Researcher: The target is the antitoxin Xre/MbcA/ParS toxin-binding domain-containing protein from Pseudomonas.

Target sequence: MKKQDIRNTIDRQPSKVFFDALAVWPDSVAATDLINRRLEVSFYHDLALLFGLTSKSLFALLGIPASAQRRWAKSGQLTVGESDYAYRQALAMRDALALFEGDKEGTITWLNQPNRALDQVPPVSLLSTFAGMGILEALIWKIENGVNL

Starting minibinder: GPEDMSDEEVEREIRRLIRILERLARIARRRPVPAEIPFGLLYALKMALEVYERRGLDKRKYERWYKSYARLKRFFILTLG

A model of the two together, with the target as the first chain:
Amino acid sequence: MKKQDIRNTIDRQPSKVFFDALAVWPDSVAATDLINRRLEVSFYHDLALLFGLTSKSLFALLGIPASAQRRWAKSGQLTVGESDYAYRQALAMRDALALFEGDKEGTITWLNQPNRALDQVPPVSLLSTFAGMGILEALIWKIENGVNL
Amino acid sequence: GPEDMSDEEVEREIRRLIRILERLARIARRRPVPAEIPFGLLYALKMALEVYERRGLDKRKYERWYKSYARLKRFFILTLG
């Protein structure tokens, strides 16, 4: 395997920076600082890698507009608002993945199917708003802790 | 809780919980099951597995049982969650 091929293979793993961002407590000043400094588009590429998806597939899953994707390709950086949104999406998706014990395919299936506890709303549709992400996190917590749905 | 159980009691509890959950999974394929029952049992199984692993007991048994836990958890979440 050529040296360049090894570098390309390594680049397909989520970065330490991505995992460090996810380790920040979301209700902390540190999270606010992270968001205000703006995330790079590589944050979404790393989220896609976490799920074994191409970035194109992740953007389709999350309903990210093509215009935003083109802007990020040029700038390399999300806005503050986009960073707040992306950070919260990544936390919710990480928690969903943990719920499934790391089963990427099972997690994606669950996110896309109508959910009885959500009045037949698929969980993925809740990733489009901060209020929805809060509802999804609460559902994940209830399942993890054996609490009545 | 499982923290108060002997090693043998923890092992028996793990086996018992898996057996009950497998029976509930067979029932759930045919008719509705109240979600709190399997999710409460999955939580109890998780706690027992954590004790077993923390005590450094049989790794092969742990890995086999954890795979059963993960499979059952996936089934109940996709079916009831």

Modeller: Every structure and binding outcome here is predicted by computation, not measured.

Researcher: The first design makes the binder swaps p.Lys73Thr, p.Ile77Leu and p.Leu78Phe. Lys73 forms salt bridges with target Glu101 and Glu144, while Ile77 and Leu78 cover target Phe100 and Trp110. What happens?

Modeller: Predicted binding is far weaker, with no reliable pose. Lost charge pairing or altered hydrophobic fit could be responsible. The starting design remains the parent.

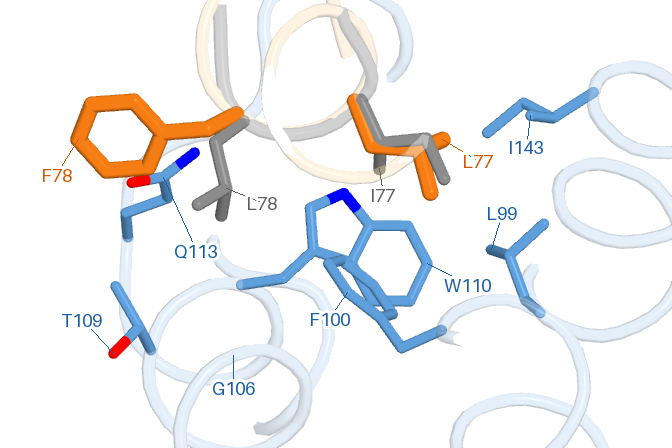
Binder p.Leu78Phe and p.Ile77Leu, overlaid on the parent's pose near target Phe100 and Trp110, with old side chains gray, new ones orange and target residues blue. In every panel, a dashed line is a polar contact in that particular model; the text goes by what most predictions agree on, which may be fewer bonds.

Researcher: What about p.Arg74Leu and p.Leu78Thr? Both original residues touch target Phe100, and the arginine pairs with target Asp103.

Modeller: This design underperforms badly in silico and has no dependable placement. Removing a salt bridge and shrinking a hydrophobic contact may both hurt.

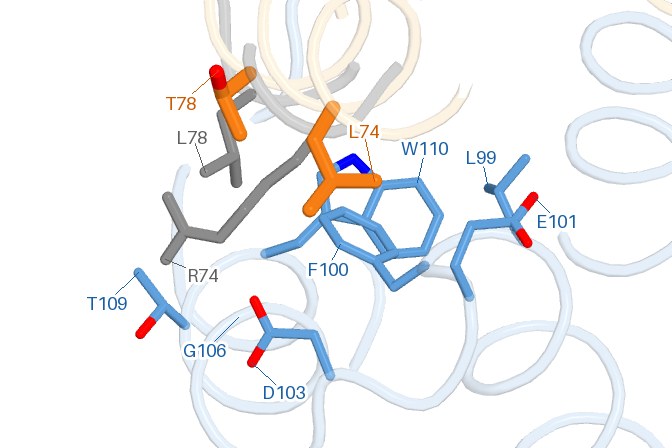
Binder p.Arg74Leu and p.Leu78Thr near target Phe100 and Asp103.

Researcher: And p.Tyr66Ala, p.Tyr69Glu and p.Arg74His? Both tyrosines lie against target Glu101, and the arginine reaches target Asp103.

Modeller: It comes out far behind in the prediction, its pose uncertain. Making the binder more negative probably suits this acidic patch poorly.

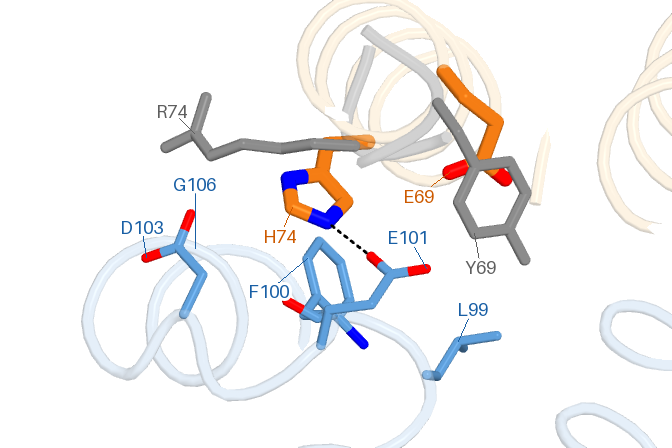
Binder p.Arg74His and p.Tyr69Glu near target Glu101 and Asp103.

Researcher: Next are p.Ala35Tyr, p.Ile77Tyr and p.Leu78Tyr. Ala35 grazes target Leu149; the others meet target Phe100 and Trp110.

Modeller: Predicted binding is much weaker, without a convincing pose. Bulky rings with polar tips may overcrowd the hydrophobic patch.

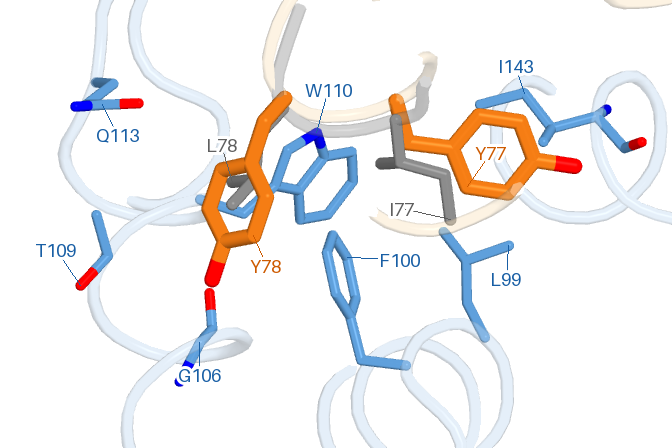
Binder p.Leu78Tyr and p.Ile77Tyr near target Phe100 and Trp110.

Researcher: How do p.Tyr66Trp and p.Leu80Ile fare? Tyr66 hydrogen-bonds to target Glu101, and Leu80 skims target Arg116 and Leu149.

Modeller: The design underperforms in silico. Ile80 stays peripheral, Trp66 finds no steady partner, and binder Ala70 loses target Glu101, though binder Ala35 settles against target Leu149. Losing the tyrosine's hydrogen bond is a plausible cause.

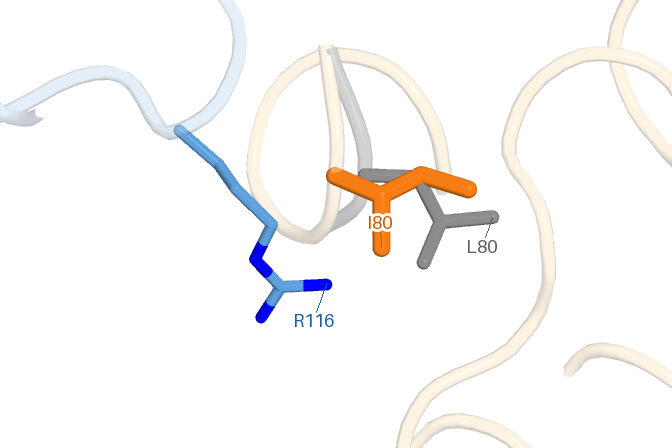
Binder p.Leu80Ile near target Arg116.

Researcher: What about p.Ala35Gly, p.Tyr43Leu and p.Leu78Ile? The originals sit by target Leu149, Asn145 and Trp110, respectively.

Modeller: Predicted binding is weaker, and the placement is unclear. Glycine may loosen helix 2, while the other swaps reshape contacting side chains.

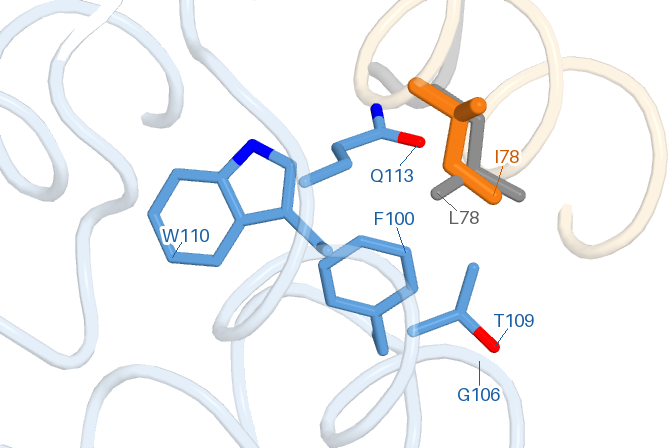
Binder p.Leu78Ile near target Phe100, Thr109 and Trp110.

Researcher: And p.Phe39Met, p.Tyr66Lys and p.Ile77Asn? Phe39 and Ile77 share target Ile143, while Tyr66 contacts target Glu101.

Modeller: This falls far behind in the prediction, with no trustworthy pose. Burying polar asparagine among hydrophobic residues is one likely cost.

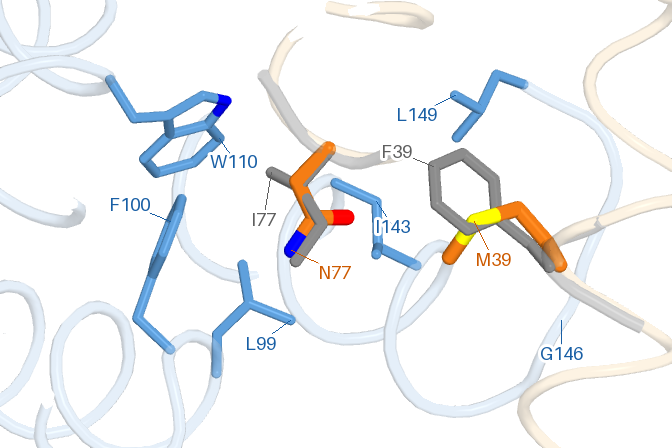
Binder p.Ile77Asn and p.Phe39Met, overlaid on the parent's pose near target Trp110 and Ile143.

Researcher: What does p.Ala35Pro do? That helix 2 alanine only brushes target Leu149.

Modeller: It comes out ahead in the prediction and becomes the parent. Proline touches the same residue just as lightly, so contacts don't explain the gain. It may stiffen the backbone near the helix's start.

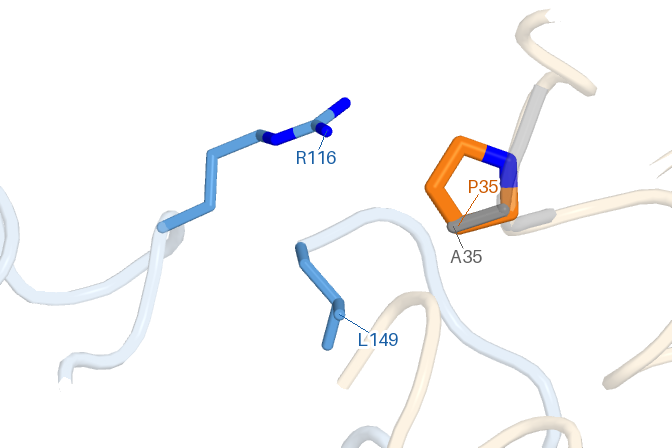
Binder p.Ala35Pro near target Arg116 and Leu149.

Researcher: Next are p.Tyr66Lys and p.Lys73Val. Both originals engage target Glu101; Lys73 also reaches target Glu144 and the backbone of target Leu99.

Modeller: Predicted binding is far weaker, with the pose unresolved. Valine cannot make those polar links, and a lysine at 66 apparently doesn't compensate.

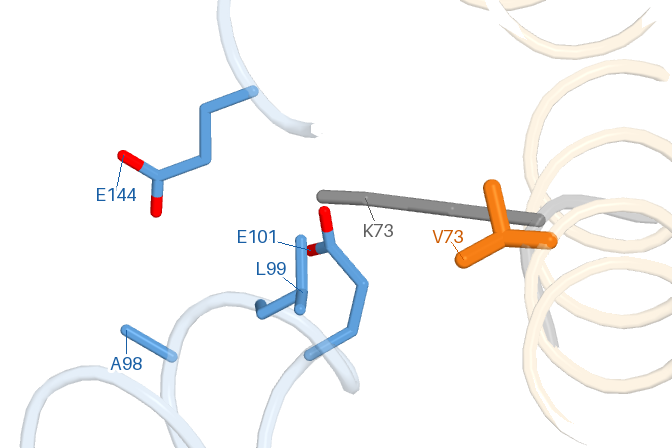
Binder p.Lys73Val near target Leu99, Glu101 and Glu144.

Researcher: And p.Tyr43Glu with p.Leu78Asn? Tyr43 rests on target Asn145, and Leu78 on target Phe100, Thr109 and Trp110.

Modeller: The pair greatly underperforms in silico, giving no reliable arrangement. Both swaps remove nonpolar surface, which probably weakens packing.

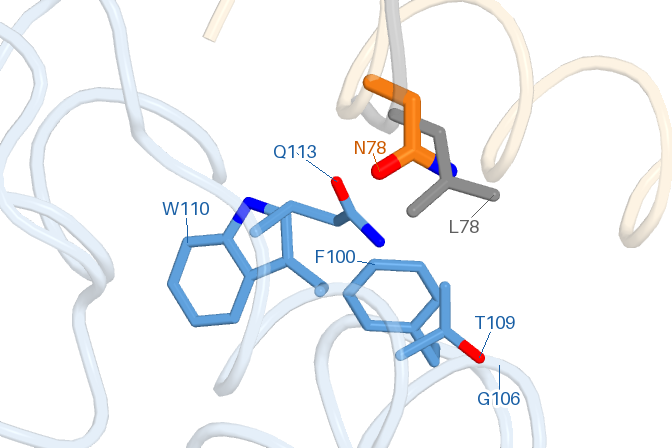
Binder p.Leu78Asn near target Phe100, Thr109 and Trp110.

Researcher: How about p.Phe39Leu, p.Tyr43Phe and p.Tyr66Ser? The parent's residues contact target Ile143, Asn145 and Glu101, respectively.

Modeller: The prediction puts it far behind. Leu39 touches target Leu149 instead, Phe43 keeps its partner, and Ser66 has none. Binder Glu36 and Lys73 lose packing against target Asn148 and Glu101, though binder Gly81 gains a backbone hydrogen bond to target Arg116. The losses seem to outweigh that gain.

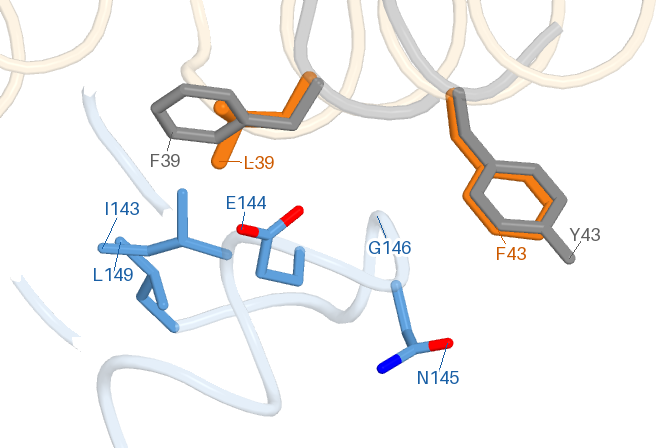
Binder p.Phe39Leu and p.Tyr43Phe near target Ile143, Asn145 and Leu149.

Researcher: And p.Glu36Asp with p.Ile77Met? Glu36 touches target Asn148; Ile77 nestles among target Leu99, Phe100, Trp110 and Ile143.

Modeller: Predicted binding is much weaker, although both replacements keep those partners. Binder Tyr43 gains target Gly146, while binder Tyr69 and Lys73 lose packing against target Glu101. Flexible methionine may fill the site less snugly, but the contacts don't settle it.

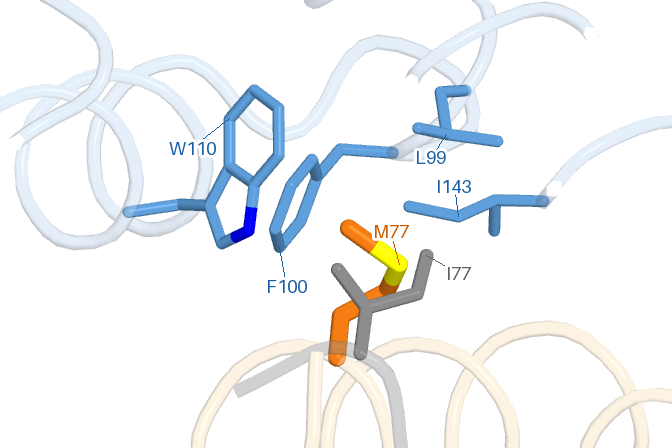
Binder p.Ile77Met near target Leu99, Phe100, Trp110 and Ile143.

Researcher: What about p.Phe39Trp and p.Ile77Tyr, where both originals lean on target Ile143?

Modeller: It underperforms severely in silico and lacks a credible pose. Two larger side chains may crowd that spot.

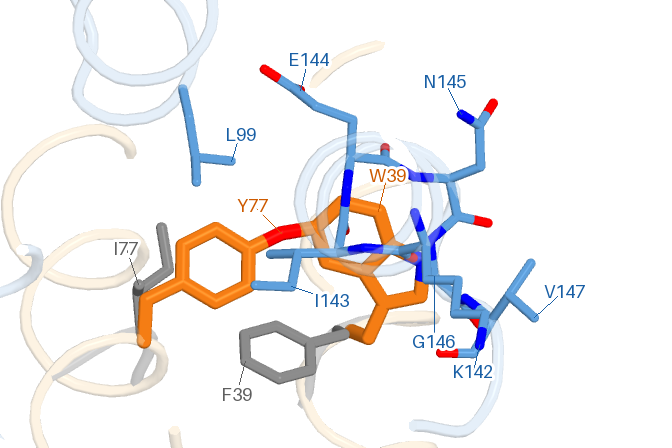
Binder p.Ile77Tyr and p.Phe39Trp, overlaid on the parent's pose near target Leu99 and Ile143.

Researcher: Next come p.Glu36Gln, p.Phe39Asp and p.Leu78Tyr, replacing contacts with target Asn148, Ile143 and Trp110, respectively.

Modeller: This lands far behind in the prediction, its placement uncertain. Charge against a hydrophobic surface and extra bulk at 78 are both suspects.

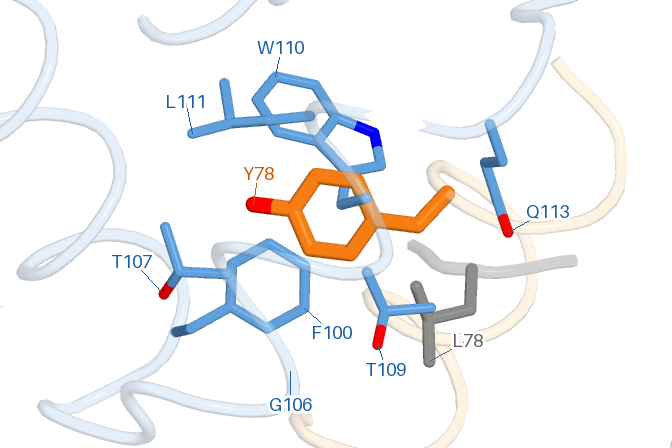
Binder p.Leu78Tyr, overlaid on the parent's pose near target Phe100 and Trp110.

Researcher: And p.Tyr69Gln, p.Leu78Ala and p.Leu80Ile? Tyr69 meets target Glu101, Leu78 covers target Phe100 and Trp110, and Leu80 grazes target Leu149.

Modeller: Predicted binding is far weaker, with no dependable pose. Alanine may leave the hydrophobic patch underfilled, though its effect isn't isolated.

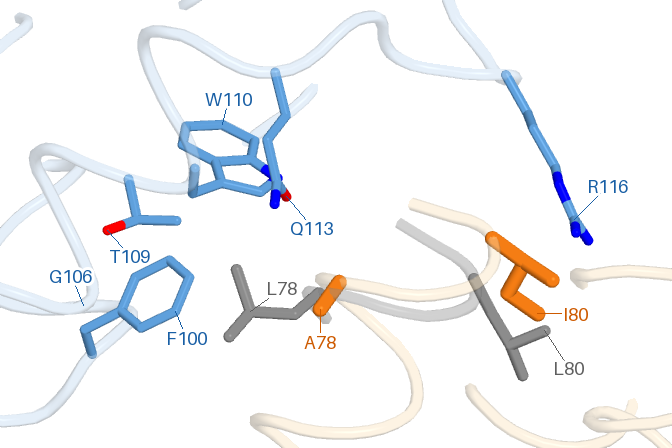
Binder p.Leu78Ala and p.Leu80Ile near target Trp110 and Arg116.

Researcher: What about p.Glu11Asp in helix 1 and p.Glu53Lys in helix 2? Neither glutamate steadily contacts the target.

Modeller: This design outperforms the parent in silico, and both swaps carry forward. Neither adds a contact, and binder Tyr69 and Lys73 lose packing against target Glu101, so contacts don't explain it. A more positive binder may suit the acidic site.

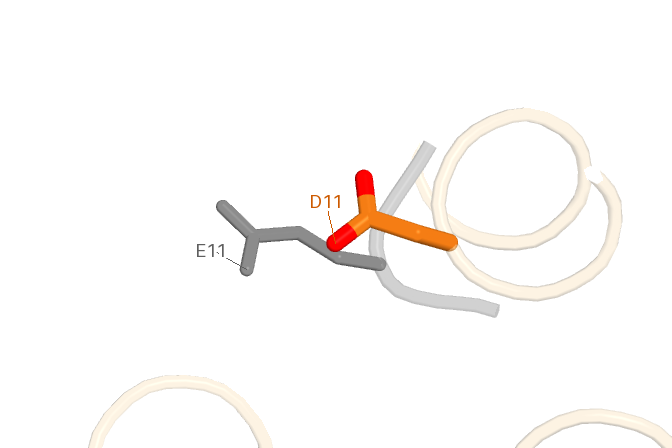
Binder p.Glu11Asp, with no target residue close enough to draw.

Researcher: And p.Pro38Ala in helix 2 with p.Lys67Ala in helix 3? Neither original has a regular target partner.

Modeller: Predicted binding is stronger, making this the parent. The alanines also lack steady target contacts. They may favor helix formation, particularly where proline is replaced.

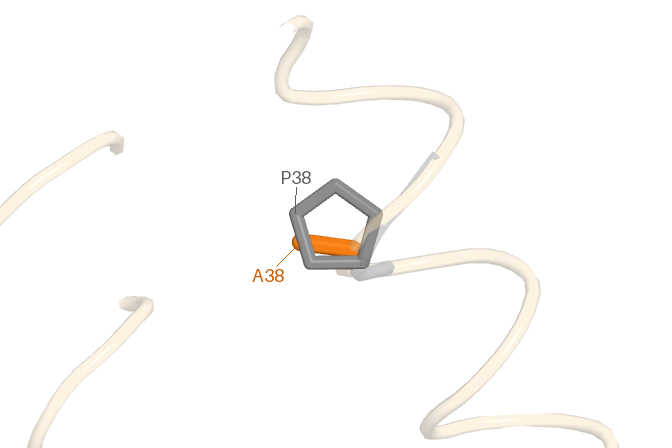
Binder p.Pro38Ala, with no target residue nearby.

Researcher: How do p.Ala44Lys, p.Met47Val and p.Glu50Arg fare? These helix 2 positions have no lasting target contact.

Modeller: The design comes out ahead in the prediction, and all three are kept. None gains a target partner. Added positive charge may help at a distance.

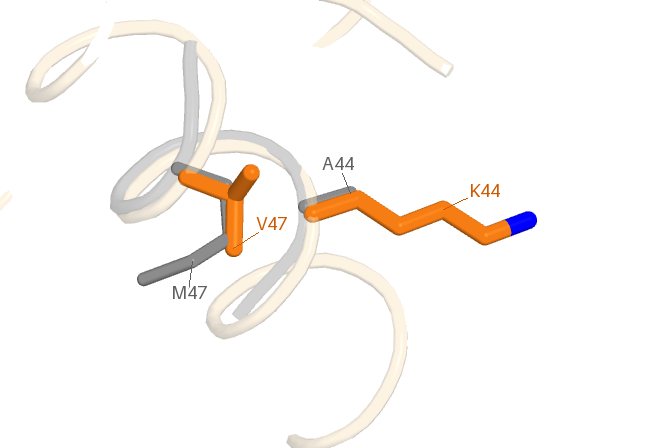
Binder p.Ala44Lys and p.Met47Val, with no target residue nearby.

Researcher: What does p.Leu78His do? Leu78 lies against target Phe100, Thr109 and Trp110, and its backbone hydrogen-bonds to target Gln113.

Modeller: Predicted binding is far weaker. Histidine touches target Phe100, Gly106 and Thr109 but loses Trp110 and Gln113, while binder Lys73 gains packing against target Leu99. This lone swap suggests that a flat, polar ring fits the site poorly.

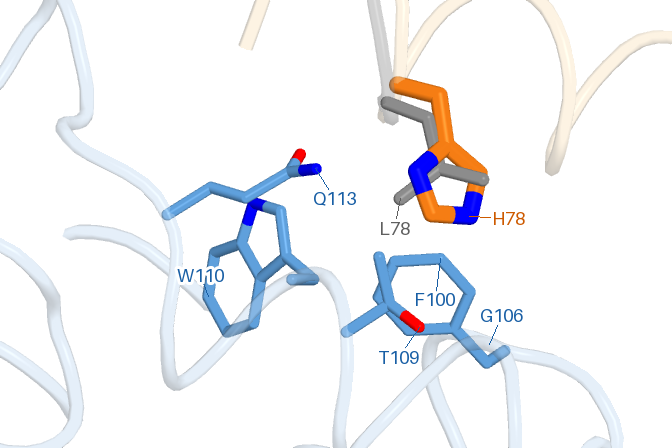
Binder p.Leu78His near target Phe100, Gly106, Thr109 and Trp110.

Researcher: Which design is best overall?

Modeller: The one carrying p.Glu11Asp, p.Ala35Pro, p.Pro38Ala, p.Ala44Lys, p.Met47Val, p.Glu50Arg, p.Glu53Lys and p.Lys67Ala. It far outperforms the start in silico, with a confidently predicted interface.

Its sequence: GPEDMSDEEVDREIRRLIRILERLARIARRRPVPPEIAFGLLYKLKVALRVYKRRGLDKRKYERWYASYARLKRFFILTLG

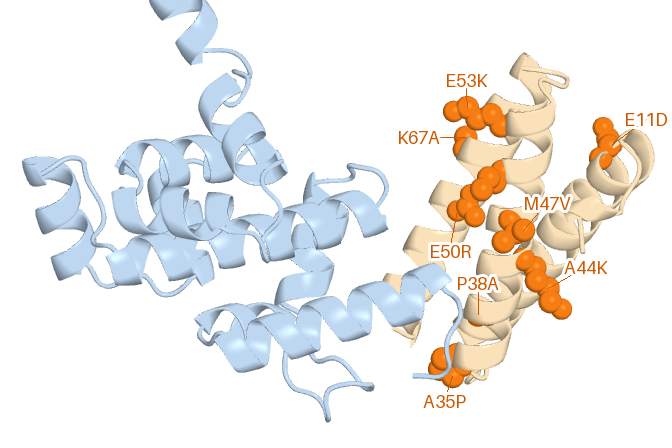
The final complex, with the target pale blue, the binder pale orange and side chains changed from the start as orange spheres.

Researcher: What does this target want from a binder?

Modeller: The predictions favor branched aliphatic side chains at binder Ile77 and Leu78, against the target's hydrophobic patch around Phe100 and Trp110. Beside them, they favor long, positive side chains: binder Lys73 for target Glu101 and Glu144, Arg74 for target Asp103, and Lys46 for target Glu144. Aromatics complete the face, with binder Tyr66 hydrogen-bonding to target Glu101, Phe39 against target Ile143 and Leu149, and Tyr43 against target Asn145.

Most swaps come in groups, so the clearest single-position evidence is for keeping Leu78. The predictions argue against polar, aromatic or undersized residues at 77 and 78, and against removing salt bridges. They favor preserving the interface and tuning positions outside it, plausibly through steadier helices and more positive charge.